Target, HEAT repeat domain-containing protein from Pseudomonadota: MNLYNQTLLNEFYSQNFSKEELIKRFDLECYSPAAFISKEIGIASKKENADELEDAITLVFIFNEKDVPVEQLNFLLLEHWHYKHEDIASLLQDIRSESSVECLFKAIQEDYKYLSFDDSYALAIKCIWALGGINNENAKSKLSELCQSDIAIIKSNAENQLARLAHS
Starting binder, a nanobody: QVQLVEYGGGSVQAGGYLRLSCVASGSTNFLLSMGWYRQAPGKERELVASIDFGGSTNYADSVKGRFTISRDNAKNTVYLQMNSLKPEDTAVYYCAAKGFKGPRYDYWGQGTQVTVSS
Every structure and every change in binding described here is computed by a model, and none of it has been measured. Residues are numbered sequentially along each chain.

Take the starting design as our first template. After the N58L, F100R and G102N mutations, does binding to the target go down?

Prediction: Yes, and steeply; the template stays as it is. In the template, the side chain of the binder's N58 (CDR2) hydrogen-bonds to the target's Q93 and rests on W129. In CDR3, F100 packs against the target's Y13, T58 and F61, and the backbone of G102 bonds to E54. The model finds no reliable pose for the variant, so its new contacts are unknown. One plausible factor is that F100R puts a charge where an aromatic ring was packed.

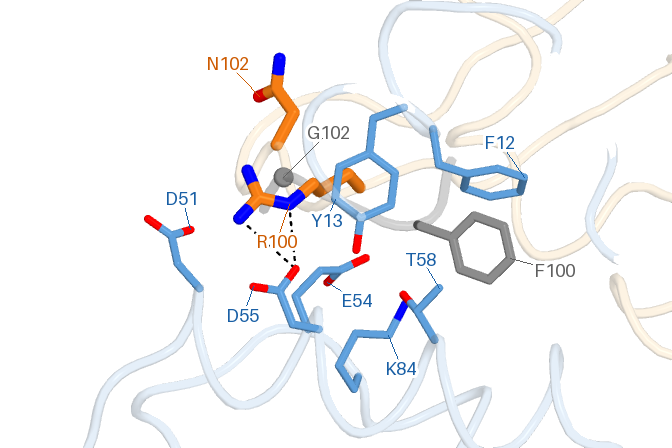
F100R and G102N in the binder, near the target's Y13, E54, T58 and K84; old side chains are gray, new ones orange and target residues blue. Throughout, dashed lines are the polar contacts of just the one model drawn; the text follows the consensus of the predictions, so the two can differ.

Would you keep the variant carrying N29I, F30L and G102S, or drop it?

Prediction: Drop it; binding suffers badly. N29, in CDR1, is well connected in the template: it hydrogen-bonds to the target's Q15 and to the backbone of F12 and F17. Its neighbor F30 only comes near Y13, while the backbone of G102 bonds to E54. Again the modelled pose can't be trusted. Isoleucine's side chain can't form hydrogen bonds, which may be part of the loss, but three mutations arrive together and can't be separated.

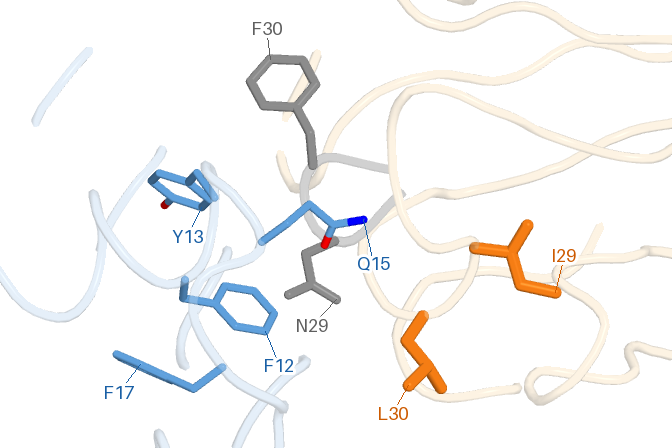
N29I and F30L, laid onto the earlier design's pose, near the target's F12, Y13, Q15 and F17.

With K98R alone, does the binder become less sticky toward the target?

Prediction: No, it becomes stickier, and K98R joins the template. K98 sits in CDR3 and forms a salt bridge with the target's D87. R98 keeps that salt bridge and adds another with E86, although it also lies near the like-charged K126. A likely reason is that arginine, larger and still positive, can serve both acids at once. The gain comes despite small losses elsewhere, at N29 and F53.

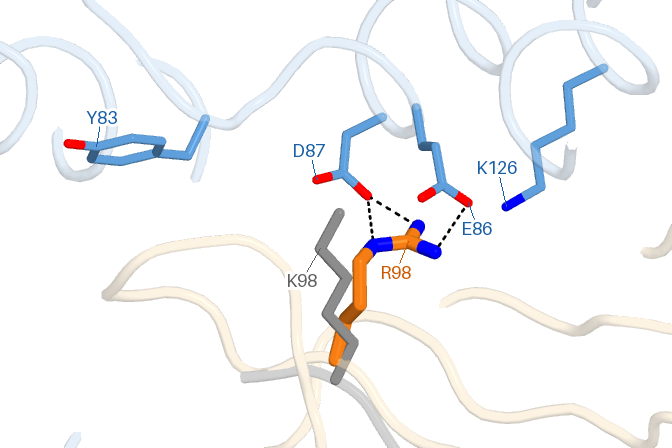
K98R in the binder, near the target's Y83, E86, D87 and K126.

Suppose N29G, F30Y and F53Y were all present. Would this be a poorer binder of the target?

Prediction: No, a better one, and all three mutations enter the template. By now N29 merely sits near the target's Y13 and Q15, and G29 does the same. Y30 keeps F30's packing on F12 and Q15, and its side chain gains a hydrogen bond to the backbone of F17. In CDR2, Y53 still packs on F12 and K19 but no longer on I62. Tyrosine's added hydroxyl at position 30 may help, though the trial can't say which mutation matters most.

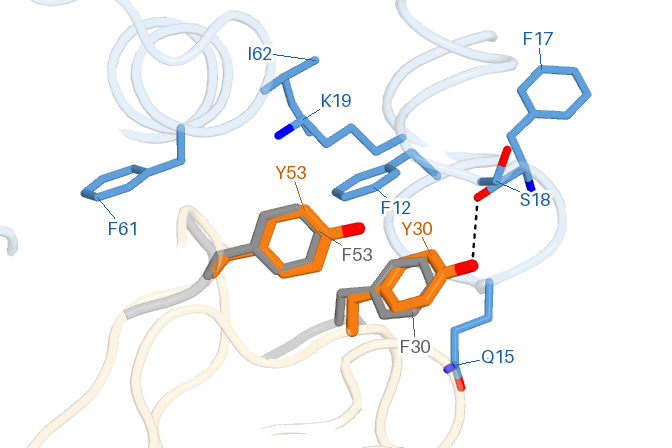
F30Y and F53Y in the binder, near the target's F12, Q15, F17, K19 and I62.

Does the combination of G29Y, G102Q and R104K give better affinity than the template has?

Prediction: No, much poorer affinity, so the template is unchanged. Before the change, G29 and G102 lie close to the target without firm contacts, G29 by Y13 and Q15, G102 by E54. R104, in CDR3, packs on the target's Y83 and Y114. The variant has no dependable pose, so we can't see what replaces these contacts. Perhaps the large side chains crowd places where glycine leaves room.

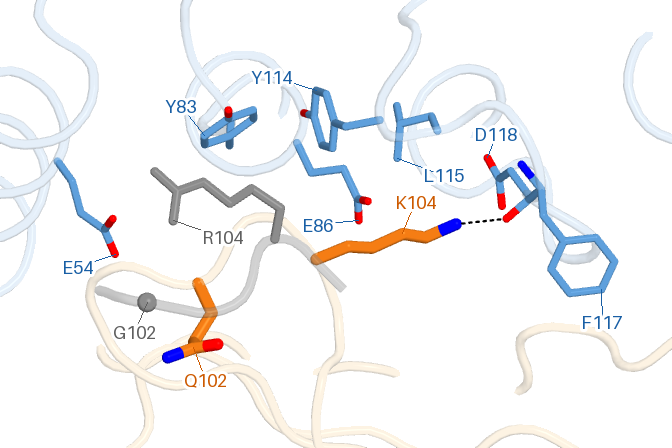
G102Q and R104K in the binder, near the target's E54, Y83, E86 and Y114.

Now a single change in CDR1. After Y30I, does binding go down?

Prediction: Yes, by a large margin, and Y30 stays. I30 still packs on the target's F12 and Q15, just as Y30 did. What disappears is the hydrogen bond from the tyrosine side chain to the backbone of F17, which isoleucine can't make. That loss probably contributes, but one hydrogen bond hardly explains so large a drop, and the contacts show nothing more.

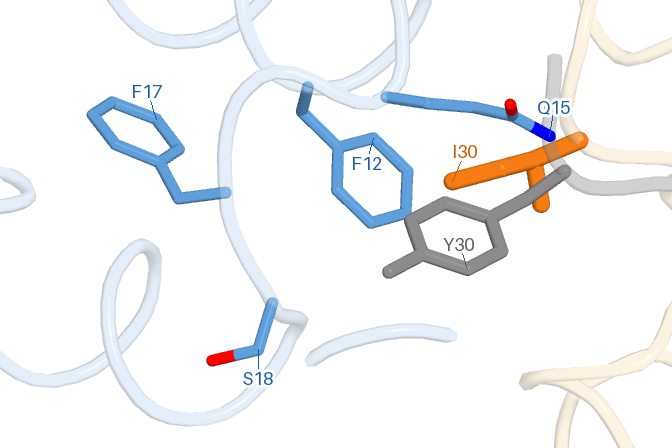
Y30I in the binder, near the target's F12, Q15, F17 and S18.

Would you keep a variant with G29F, Y30I and R98K, or drop it?

Prediction: Drop it; binding falls far below the template's. F29 gains a backbone hydrogen bond to the target's Q15. I30 keeps its packing but loses the bond to F17, and K98 holds D87 while giving up the salt bridge with E86. Since Y30I alone is already predicted to be very costly, it may account for much of this result. The shares of the other two mutations remain unclear.

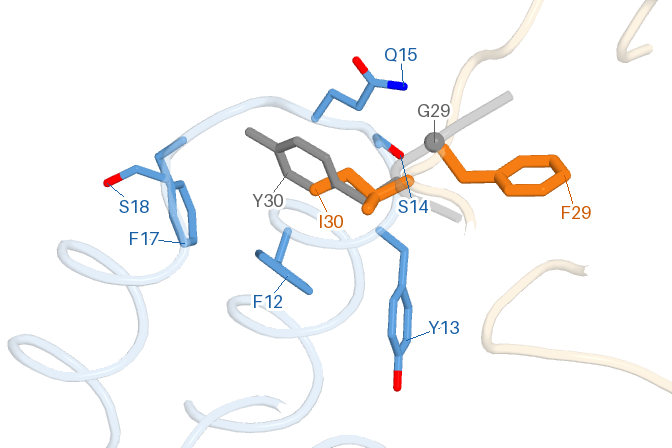
G29F and Y30I in the binder, near the target's F12, Y13, Q15 and F17.

With Y30W, S50F and Y59S together, does the binder become less sticky?

Prediction: No, it becomes stickier, and the trio is carried forward. W30 keeps the packing on the target's F12 and Q15, and its side chain hydrogen-bonds to the backbone of both F12 and F17. In CDR2, S50 was only near K126, whereas F50 packs on S90, K126 and W129. Residue 59 stays loosely near W129 either way. The new aromatic surface at position 50 is a reasonable explanation, but no single mutation can claim the gain.

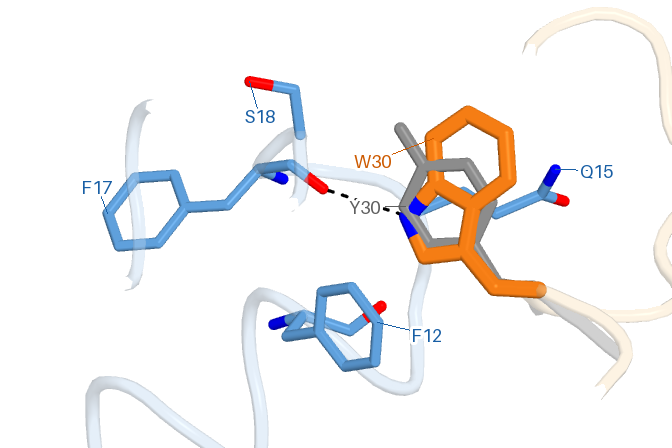
Y30W in the binder, near the target's F12, Q15, F17 and S18.

Suppose F50L, G54T and F100Y were present. Would this be a poorer binder?

Prediction: Yes, a much poorer one, so the template holds. F50 packs on the target's S90, K126 and W129. F100 packs among F12, Y13, T58 and F61, and its backbone bonds to K84. G54, in CDR2, only comes near F61. No trustworthy pose emerges for the variant. It may matter that F100Y adds a polar hydroxyl to a ring surrounded largely by other rings.

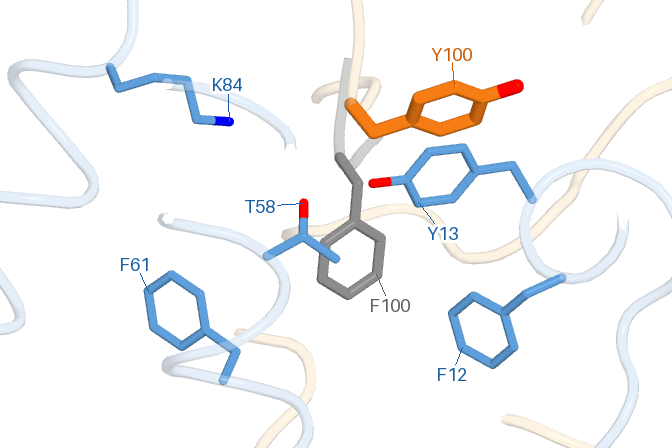
F100Y in the binder, near the target's F12, Y13, T58, F61 and K84.

Does the combination of S56D, N58Q and G99R improve affinity over the template?

Prediction: No, affinity is much poorer, and none of the three is kept. The CDR2 residue S56 hydrogen-bonds to the target's Q93 and D94. N58 bonds to Q93 and packs on Q93 and W129, while G99 in CDR3 lies loosely by K84. The variant's pose is too uncertain to read. One possible cause is that D56 brings a negative charge toward D94, which is negative too.

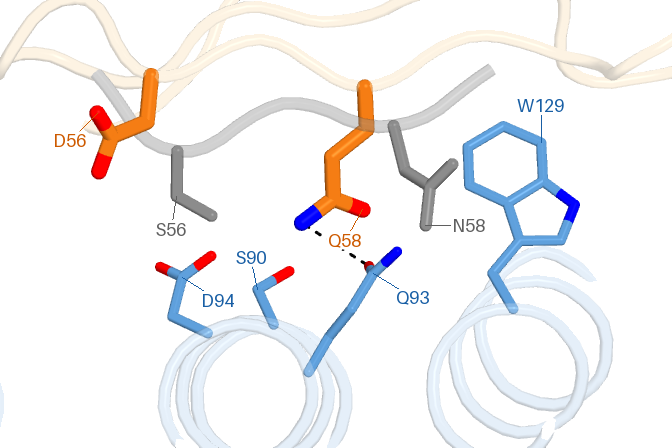
S56D and N58Q in the binder, near the target's S90, Q93, D94 and W129.

After S56H, N58K and R104Q, does binding go down?

Prediction: No, it stays about level, and the template isn't replaced. H56 leaves the target's Q93 and D94 and bonds to N64 instead. K58 keeps the packing on Q93 and W129, bonds to S90 and forms a salt bridge with D94. Q104 packs on Y83, where R104 was only near Y114. The salt bridge from K58 may offset the hydrogen bonds given up, leaving little net change.

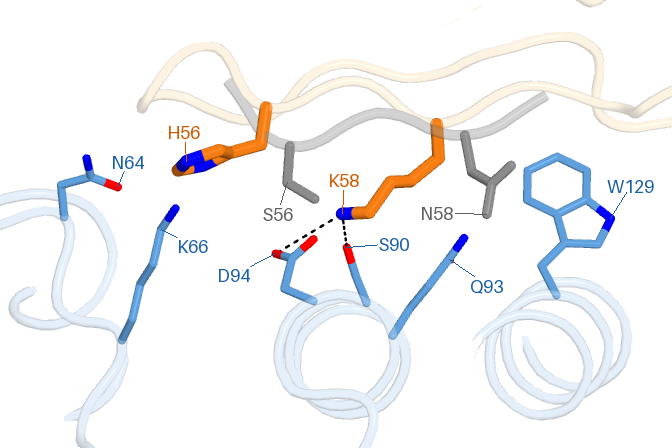
S56H and N58K in the binder, near the target's N64, S90, Q93, D94 and W129.

N58 again, this time alone: would you keep the N58Y variant or drop it?

Prediction: Drop it; binding suffers severely. At first sight this is surprising, because Y58 packs on more of the target (S90, Q93, D94 and W129) and hydrogen-bonds to D94. But N58's own bond to Q93 is gone, and so are two bonds made by its neighbors, D52 to S90 and S56 to Q93. The bulkier ring probably disturbs that polar network. Counting contacts at one residue would have misled us.

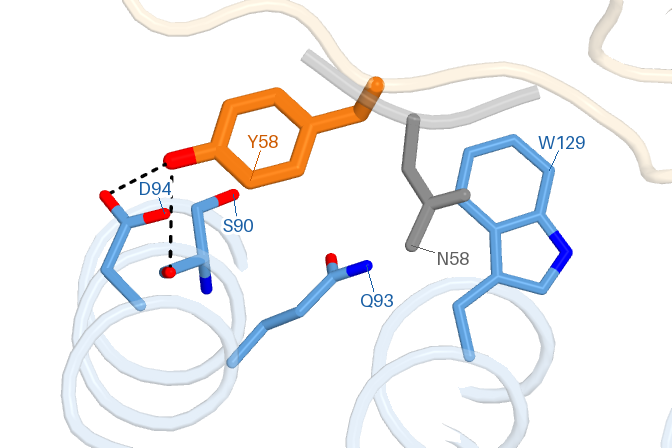
N58Y in the binder, near the target's S90, Q93, D94 and W129.

With L32F, F50M and Y53K, does the binder become less sticky toward the target?

Prediction: Yes, far less sticky, so the template stays. L32, in CDR1, packs on the target's F61 and D87. F50 covers S90, K126 and W129, and Y53 packs on K19 and F61. The model offers no firm pose for the replacements. A likely problem is Y53K, which sets a positive charge close to the target's positive K19, though the other two changes can't be cleared.

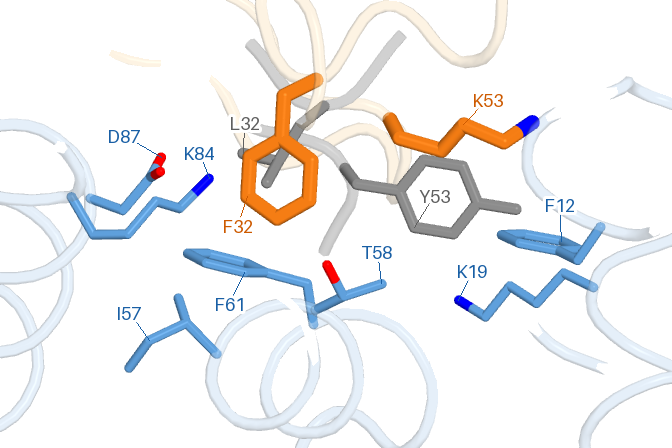
L32F and Y53K in the binder, near the target's K19, F61, K84 and D87.

Suppose Y53S, F100H and G102T were present. Would this become a poorer binder?

Prediction: Yes, a poorer one, and the template is kept. S53 still touches the target's F61 but loses K19. H100 packs on Y13 and E54 and hydrogen-bonds to E54, yet it gives up F12, T58, F61 and the backbone bond to K84. T102 makes no lasting contact. Histidine is more polar than phenylalanine, so it may suit this ring-lined site less well, but the three effects are mixed.

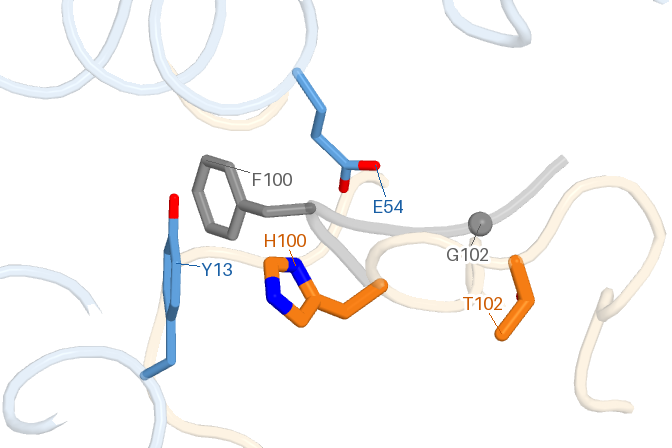
F100H and G102T, with the old binder laid onto the new pose, near the target's Y13 and E54.

Does the combination of W30I, R98K and R104E give better affinity than the template has?

Prediction: No, poorer affinity, and none of it is carried over. I30 still packs on the target's F12 and Q15, trading the tryptophan's side-chain hydrogen bonds for a backbone-to-backbone bond with Y13. K98 keeps D87 and bonds to the backbone of Y83, but loses the salt bridge with E86. E104 has no steady partner, and R104 had only been near Y114. The lost salt bridge probably costs something; how much can't be isolated.

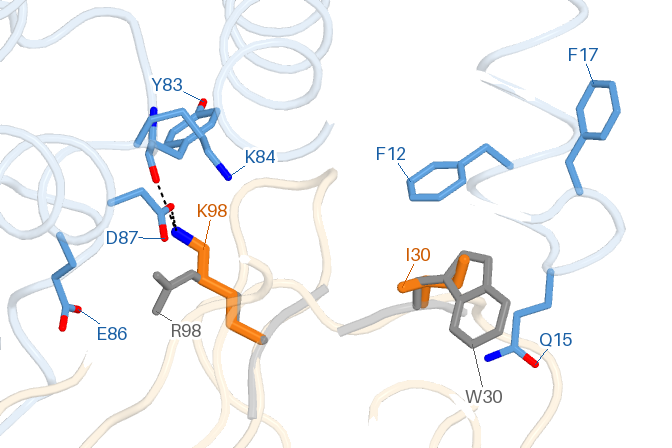
W30I and R98K in the binder, near the target's F12, Q15, F17, E86 and D87.

Position 30 once more, with nothing else altered. After W30L, does binding go down?

Prediction: No, it stays about level, so W30 remains in the template. L30 packs on the target's F12 and Q15 as W30 does. It loses the side-chain bonds to the backbone of F12 and F17 but gains a backbone-to-backbone bond with Y13. Packing by a large nonpolar side chain may be enough here. Still, these contacts look much like isoleucine's, and they don't explain why Y30I fared so badly.

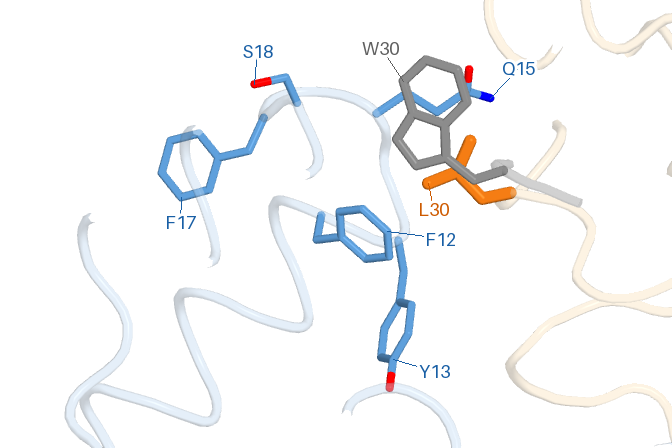
W30L in the binder, near the target's F12, Y13, Q15 and F17.

Would you keep a variant with F50Y, Y53W and K101L, or drop it?

Prediction: Drop it; binding is much weaker. Y50 looks good on paper, since it keeps F50's packing and adds hydrogen bonds to the target's S90 and Q93. W53 packs on F12, K19 and I62 but leaves F61. In CDR3, K101 forms salt bridges with E54 and D55 and bonds to the backbone of D51, while L101 only packs on Y13. Removing a positive charge from among acids is a likely reason, though not a proven one.

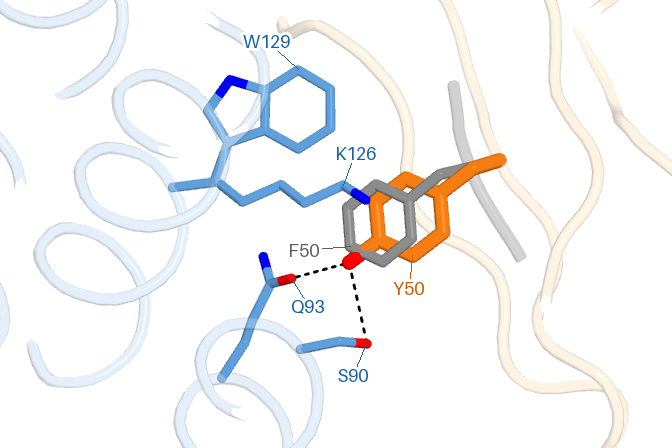
F50Y in the binder, near the target's S90, Q93, K126 and W129.

With G99R, F100N and Y105G, does the binder become less sticky?

Prediction: Yes, much less sticky, and the template stands. R99 sits loosely between the target's E54 and K84. N100 hydrogen-bonds to Y13 and T58 and packs on Y13, but it loses F12, F61 and the backbone bond to K84. Residue 105 has no steady contact before or after. Small, polar asparagine probably can't replace the packing of a phenylalanine ring, though G99R and Y105G may also play a part.

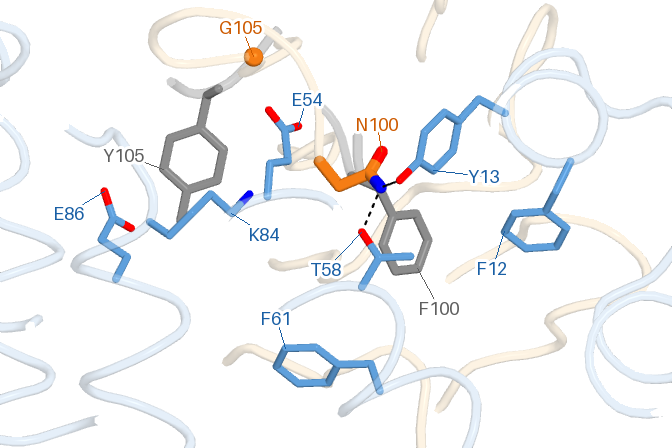
F100N and Y105G in the binder, near the target's F12, Y13, T58, F61 and K84.

So the overall best is the variant that brought in Y30W, S50F and Y59S on top of K98R, N29G and F53Y, and it is predicted to bind far better than the starting design.
Final design: QVQLVEYGGGSVQAGGYLRLSCVASGSTGWLLSMGWYRQAPGKERELVAFIDYGGSTNSADSVKGRFTISRDNAKNTVYLQMNSLKPEDTAVYYCAARGFKGPRYDYWGQGTQVTVSS

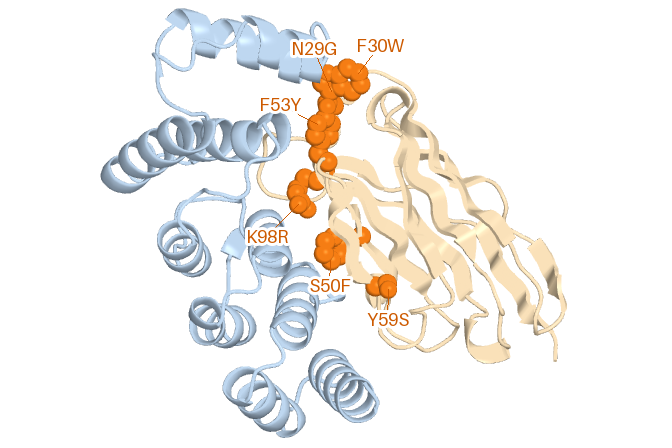
The whole final complex, with the target in pale blue, the binder in pale orange and the side chains that differ from the start as orange spheres.

What, then, does this target want from a binder? The predictions favor positive charge in CDR3 facing the target's acids. Arginine at 98 reaches E86 and D87, and it beats lysine in a trial of its own. Lysine at 101 sits among D51, E54 and D55, and the one variant that removes it, alongside other changes, does much worse.

Between these two, position 100 favors phenylalanine, packed among F12, Y13, T58 and F61. Arginine, tyrosine, histidine and asparagine all appear there in weaker variants, though always in company.

In CDR1, position 30 favors a large nonpolar side chain over F12 and Q15. Tryptophan and leucine are predicted to be about equal, while isoleucine is best avoided: replacing tyrosine with it is very costly even alone. Glycine at 29 looks safer than a bulky residue, but only combinations test this.

In CDR2, phenylalanine at 50 suits the surface formed by S90, K126 and W129. It arrived in a successful trio, and leucine, methionine and tyrosine all appear in failed ones. Position 58 favors a modest polar side chain that bonds to Q93. Tyrosine there is clearly disfavored, whereas lysine is tolerated in one combination. Tyrosine at 53 is the best seen so far, and a positive charge beside K19 is a risk.

Finally, be wary of filling glycines 99 and 102, since every variant that does so is predicted to be weaker, though never through that change alone. And judge a mutation by what its neighbors lose as well as by what it gains.